Client: What is the starting design, and how does it sit? It is a nanobody against a HicA family toxin of a type II toxin-antitoxin system, from unclassified Planctomycetota.

Target sequence: MAERVPFGLVLELLESHGWRLQRIVQPYRIFTKGRELPILIPVEDKMVSTVYVDKIERILRTEGESE

Starting nanobody: QVQLQESGGGLVQAGGSLRLSCAASGGTLSDYVMAWFRQAPGKAREFAAGIWWDVGVTDYEDSVKGRFTISRDNAKNTMYLQMNSLKPEDTAVYYCAAEDPGDHDVIILTSSLAYWGKGTQVTVSS

Backbone model:
Amino acid sequence: MAERVPFGLVLELLESHGWRLQRIVQPYRIFTKGRELPILIPVEDKMVSTVYVDKIERILRTEGESE
Amino acid sequence: QVQLQESGGGLVQAGGSLRLSCAASGGTLSDYVMAWFRQAPGKAREFAAGIWWDVGVTDYEDSVKGRFTISRDNAKNTMYLQMNSLKPEDTAVYYCAAEDPGDHDVIILTSSLAYWGKGTQVTVSS
Repeated sequence: MAERVPFGLVLELLESHGWRLQRIVQPYRIFTKGRELPILIPVEDKMVSTVYVDKIERILRTEGESE
Repeated sequence: QVQLQESGGGLVQAGGSLRLSCAASGGTLSDYVMAWFRQAPGKAREFAAGIWWDVGVTDYEDSVKGRFTISRDNAKNTMYLQMNSLKPEDTAVYYCAAEDPGDHDVIILTSSLAYWGKGTQVTVSS
């Protein structure tokens, strides 16, 4: 069974770091923050695979270390 | 080792059109993420348009959406940015950029664009 988390939790995580859900292009939710390259997150059945959650966390950690 | 070179910039009156080119050499254009960024005088460089080739998605910064279109010609190893209905606010240096294919992951969380062109100036007069 693939490990997945509810999209609502991913949304809260991204919003807490200043990312905003800008657009939906199924199956992707497109998040933007300022002038950065957008983040595309595939959502299926209102769930997000933990593979993508792990990558999102890496991006958010890197933001805290540089820029 | 891929090198990117932009061309097609110049001076144009408001309402006009330009097509920018981003030609690749020393390798092929990335099959993953490529993007156009722009930097207006005295401002930070900002995302303008992007294409996520492997997932078939394009996205545009809000102020250019509907006016700019990103495309690609693999036979010429070139990515394009078609800019219509240009406004003075579009005045900037435009850069093309690409993800390193070796950094590509199964998805799309593109944390680095490794290759950047030197930029091409676009000046839109009123």

Consultant: The structures and outcomes here are all model predictions, so experiments might disagree. Numbering runs sequentially along each chain. The binder's CDR2 covers the target's strand residues Tyr28, Ile30 and Leu40 and forms a salt bridge with Arg23. Framework residues meet the target's loop from Arg35 to Pro38, while CDR3 reaches its helical residues Tyr52, Lys55 and Ile59.

Client: With that as the baseline, what does Ile107Asp in CDR3 do to the strength of the complex?

Consultant: It is predicted to weaken it greatly. Ile107 rests against the target's Pro42 and Tyr52, whereas the aspartate design has no reliable placement. Burying a charge there is probably costly.

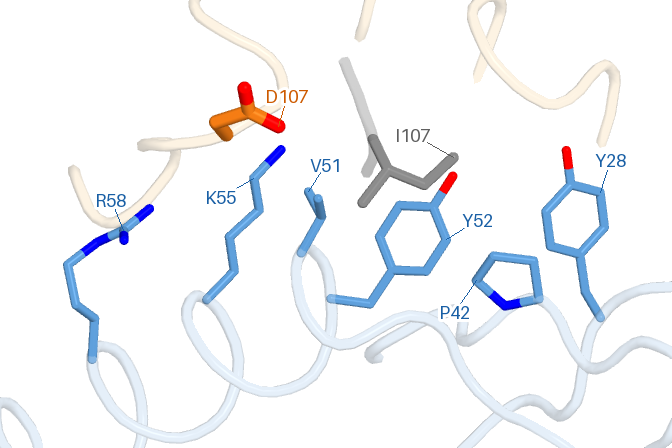
Ile107Asp overlaid on the baseline pose near target Pro42 and Tyr52, with the old side chain gray, the new one orange and target residues blue. Dashes in these pictures mark polar contacts in a single prediction; the discussion ignores those that don't recur across predictions.

Client: How does Ile107Leu affect recognition of the target?

Consultant: Predicted recognition is essentially the same. Leucine loses the target's Pro42 but keeps Tyr52, so a similar hydrophobic side chain seems to suffice. The baseline stays.

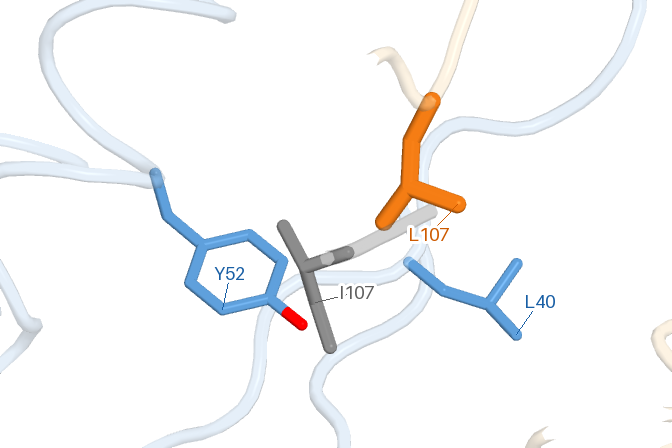
Ile107Leu near target Leu40 and Tyr52, with the old binder overlaid on the new pose.

Client: Does the Val55Leu/Asp105Pro design bind more tightly than the baseline?

Consultant: No, less tightly, by prediction, and its position is uncertain. In the baseline, CDR2's Val55 touches target Tyr28, and CDR3's Asp105 forms a salt bridge with target Lys55. Either swap could be responsible.

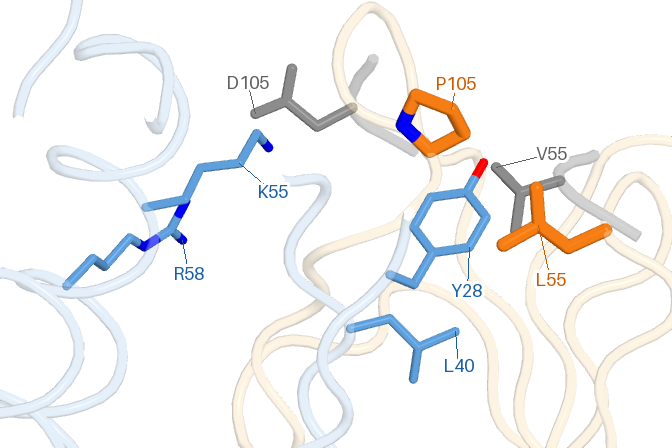
Val55Leu/Asp105Pro with target Tyr28, Leu40, Lys55 and Arg58.

Client: Is binding better after Val106Leu in CDR3?

Consultant: Not better; it is predicted to be about unchanged. Valine only grazes the target's Lys55, while leucine lies against Tyr52. That contact brings no clear gain, so we keep valine.

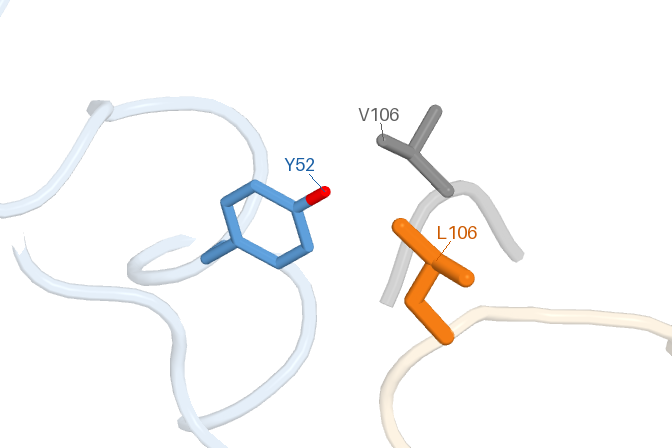
Val106Leu beside target Tyr52, with the old binder overlaid on the new pose.

Client: Evaluate Val55Pro/Leu109Asp/Ser111Val: better binder, worse or equivalent?

Consultant: A worse binder, as modelled, with no dependable pose. CDR3's Leu109 sits against the target's Ile39 and Ile59, an unpromising place for a charge. But the binder's Val55 contact is also altered, as is Ser111, which has no steady partner, so the cause is unresolved.

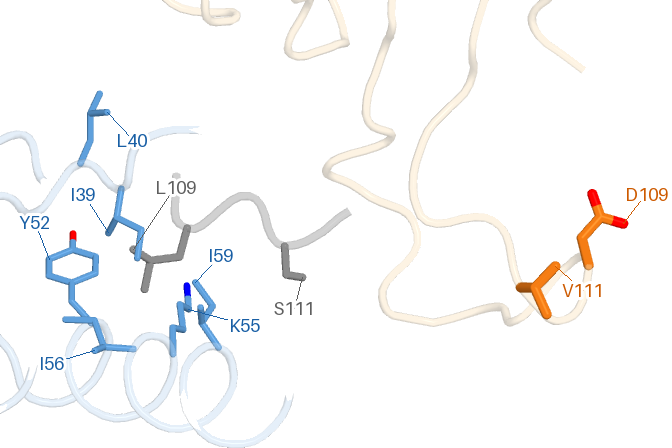
Leu109Asp/Ser111Val overlaid on the baseline pose near target Ile39 and Ile59.

Client: What does Val57Thr/Asp59Leu in CDR2 do to the complex?

Consultant: It is expected to weaken it severely, and no clear pose emerges. Threonine puts a hydroxyl where valine meets target Tyr28 and Leu40, and leucine cannot reproduce aspartate's salt bridge to target Arg23. Both could hurt.

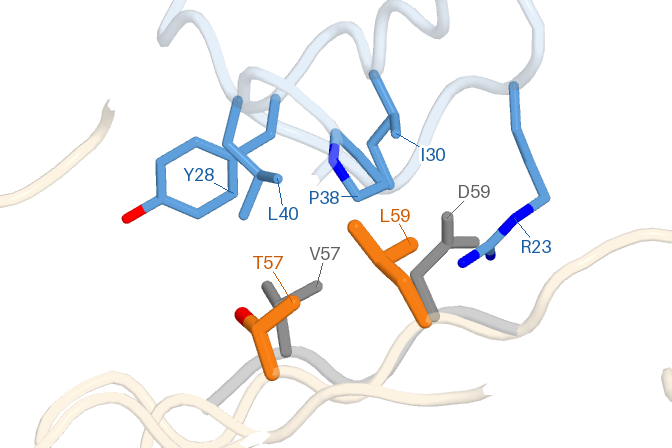
Val57Thr/Asp59Leu overlaid on the baseline pose near target Arg23, Tyr28 and Leu40.

Client: Can you help me understand how Ile107Trp/Leu109Tyr affects recognition?

Consultant: Predicted recognition suffers, and the placement becomes doubtful. The original side chains fit against the target's Pro42, Tyr52, Ile39 and Ile59. Aromatic rings may be too bulky there, at one position or both.

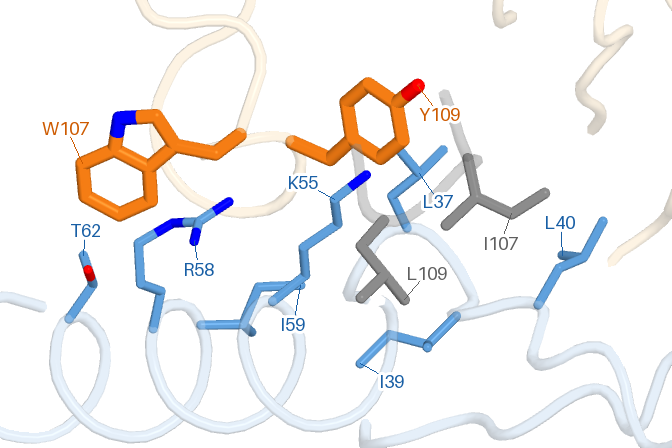
Ile107Trp/Leu109Tyr overlaid on the baseline pose near target Ile39, Lys55 and Ile59.

Client: Does Asp105Pro/Ile107Pro/Ile108Val bind more tightly?

Consultant: Yes, far more tightly in the prediction, and it becomes the baseline. Pro107 nestles among the target's Ile39, Ile41, Tyr52, Lys55 and Ile59, with a backbone hydrogen bond to Lys55. Val108 gains contact with target Leu37, the binder's His104 with Val51 and Tyr52, and its Ala44 with Arg35.

Pro105 has no steady partner, and the salt bridges from the binder's Asp105 and Glu46 disappear. Prolines restrict the backbone and may hold CDR3 in a shape that fits, though no single swap can take the credit.

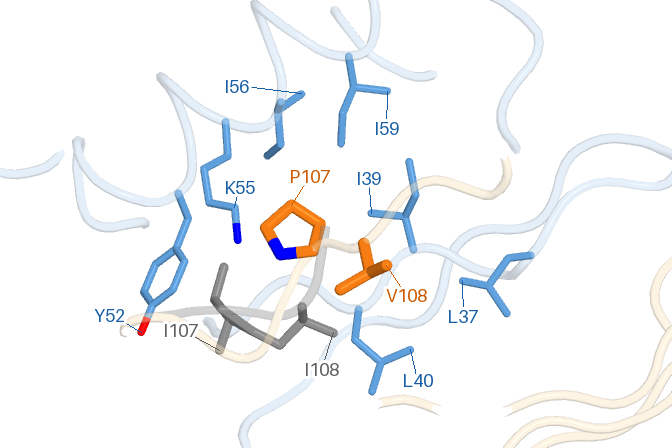
Ile107Pro/Ile108Val near target Leu37, Ile39, Tyr52 and Lys55, with the old binder overlaid on the new pose.

Client: Is binding better after Thr110Ala in CDR3, or not?

Consultant: It is predicted to be worse. Threonine hydrogen-bonds to the target's Glu36 and the backbone of Leu37; alanine lacks the hydroxyl and merely brushes Leu37. The binder's Pro107 also loses target Ile41. Those hydrogen bonds probably anchor the loop.

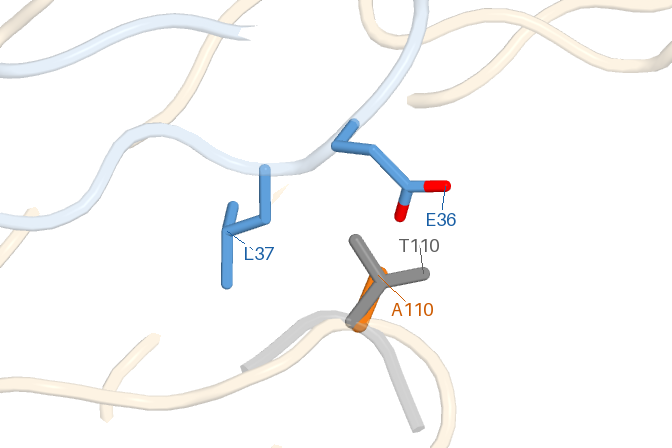
Thr110Ala beside target Glu36 and Leu37.

Client: How would you rate Pro107Glu/Leu109Arg/Thr110Arg?

Consultant: A much worse binder by prediction, without a credible pose. Charges replace the binder's snug Pro107, the leucine touching target Ile59, and the hydrogen-bonding threonine. That probably suits this largely hydrophobic patch poorly, though the effects cannot be separated.

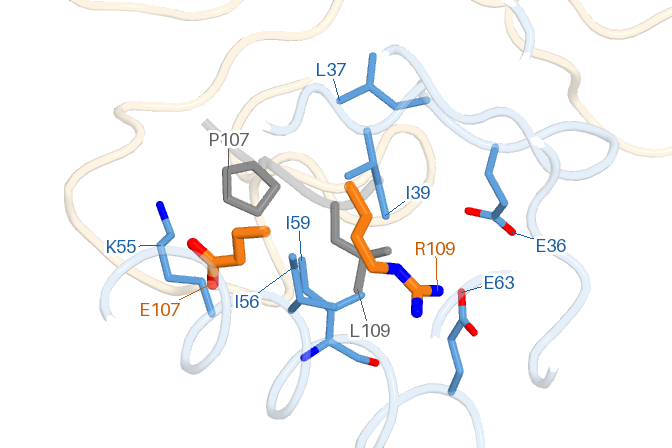
Pro107Glu/Leu109Arg overlaid on the baseline pose near target Ile39, Lys55 and Ile59.

Client: What does Leu113Tyr in CDR3 do to the strength of the complex?

Consultant: It sharply weakens the modelled complex, leaving the pose unresolved. Leucine lies against the target's Leu37, where a larger, rigid ring with a polar tip may not fit.

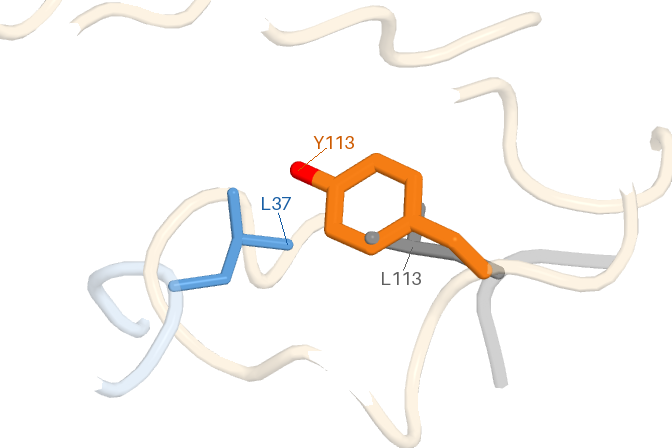
Leu113Tyr overlaid on the baseline pose beside target Leu37.

Client: What happens to recognition with Val55Trp/Val57Tyr/Leu109Met?

Consultant: It is predicted to suffer badly, with no trustworthy placement. Both valines touch the target's Tyr28, so large rings could crowd that surface. Methionine also replaces the leucine against target Ile59 and may contribute.

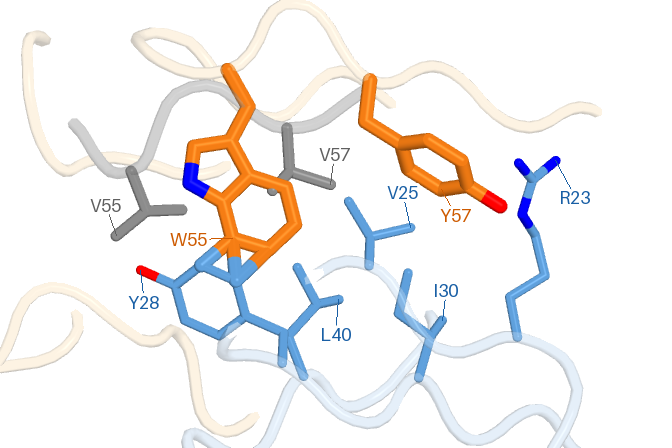
Val55Trp/Val57Tyr with target Val25, Tyr28, Ile30 and Leu40.

Client: Does Val55Leu alone bind more tightly than the baseline?

Consultant: No, the prediction is looser binding. Leucine still touches target Tyr28, but the binder's His104 loses Tyr52 and its Pro107 loses Ile41. The longer side chain may shift the whole binder. This swap could also explain the earlier Val55Leu/Asp105Pro result, although the baseline differed.

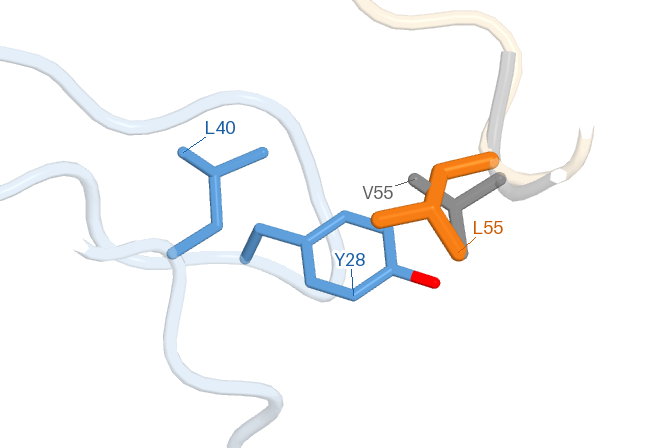
Val55Leu beside target Tyr28 and Leu40.

Client: Is binding better after Val57Ile/Leu109Thr?

Consultant: Better, yes, as computed, and this becomes the baseline. Ile57 keeps the target's Tyr28 and Leu40 and extends to Val25. Thr109 touches target Ile39 as well as Ile59, while the binder's His104 loses its contacts with Val51, Tyr52 and Lys55. Both new side chains branch near the backbone and may fit more closely, but either could supply the gain.

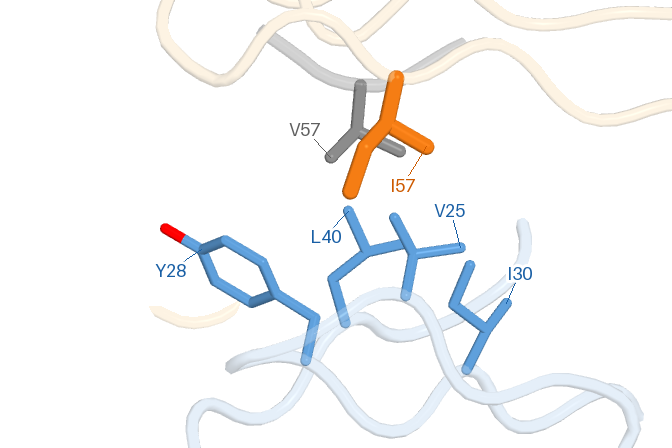
Val57Ile with target Val25, Tyr28, Ile30 and Leu40.

Client: Evaluate Val106Pro: better, worse or equivalent?

Consultant: A better binder in the prediction, so it is carried forward. Valine by now touches the target's Tyr52; proline keeps that and adds Val51. The binder's Pro105 and Pro107 gain backbone hydrogen bonds to target Lys55. Since leucine made little difference on the earlier baseline, backbone shape may matter more than size here.

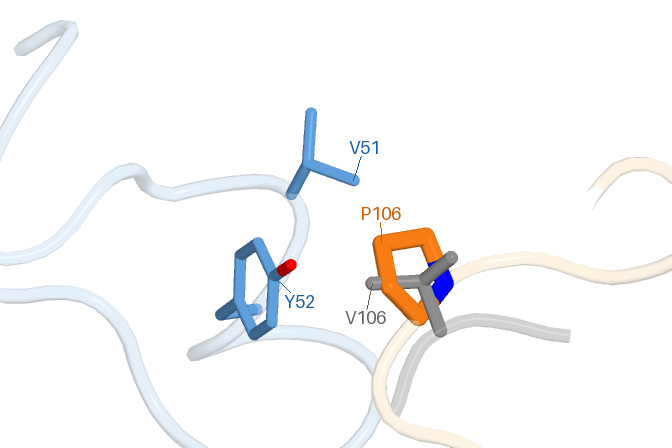
Val106Pro beside target Val51 and Tyr52.

Client: What does Ser112Arg in CDR3 do to the complex?

Consultant: It is predicted to weaken it considerably. Serine skims the target's Lys55, and arginine only skims Thr62. The binder's Glu46 regains its salt bridge with target Arg35, but Ala44 loses Arg35, and Pro107 loses Ile39 and its hydrogen bond to Lys55. A long, positive side chain near the target's Lys55 and Arg58 may displace the loop.

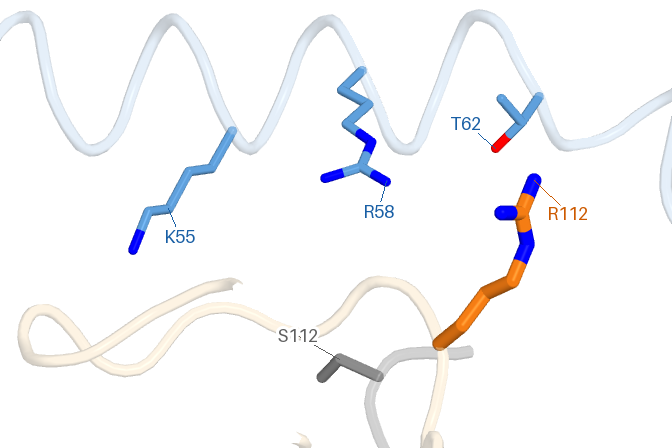
Ser112Arg with target Lys55, Arg58 and Thr62.

Client: Which design is best overall?

Consultant: The one carrying Val57Ile/Asp105Pro/Val106Pro/Ile107Pro/Ile108Val/Leu109Thr. It is predicted to bind far better than the start, with a confidently modelled interface.

Its sequence: QVQLQESGGGLVQAGGSLRLSCAASGGTLSDYVMAWFRQAPGKAREFAAGIWWDVGITDYEDSVKGRFTISRDNAKNTMYLQMNSLKPEDTAVYYCAAEDPGDHPPPVTTSSLAYWGKGTQVTVSS

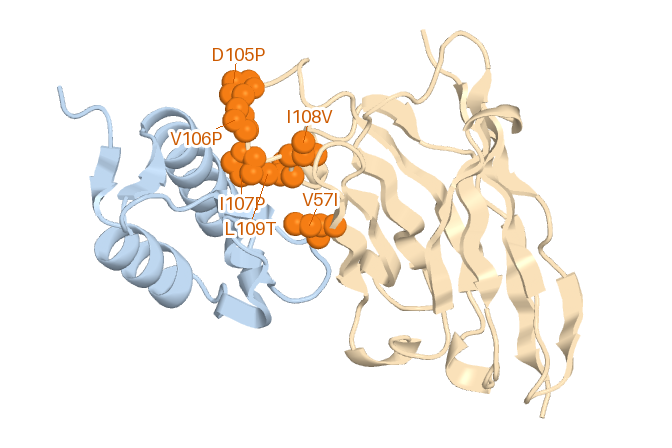
The whole final complex, with the target pale blue, the binder pale orange and side chains that differ from the start as orange spheres.

Client: What does this target want from a binder?

Consultant: The predictions favor compact side chains and a preshaped CDR3. Prolines at binder positions 105 to 107 fit the target's helix around Val51, Tyr52 and Lys55, with backbone hydrogen bonds to Lys55. Alongside, Thr109 meets target Ile59, and Thr110 supplies a hydroxyl for the Glu36 and Leu37 loop.

The target's Leu37 is covered by the binder's hydrophobic Phe37, Phe47, Trp52 and Leu113, and Phe47 also forms a backbone hydrogen bond with target Arg35. In CDR2, the favored pattern is valine at 55 and isoleucine at 57 against target Tyr28, with Thr58 and acidic Asp59 engaging target Arg23.

The predictions argue against a charge at binder position 107, leucine at 55, alanine at 110, arginine at 112 and tyrosine at 113. Charges at 109 and aromatic rings at 55, 57, 107 or 109 also look unfavorable, though they appear only in combined swaps.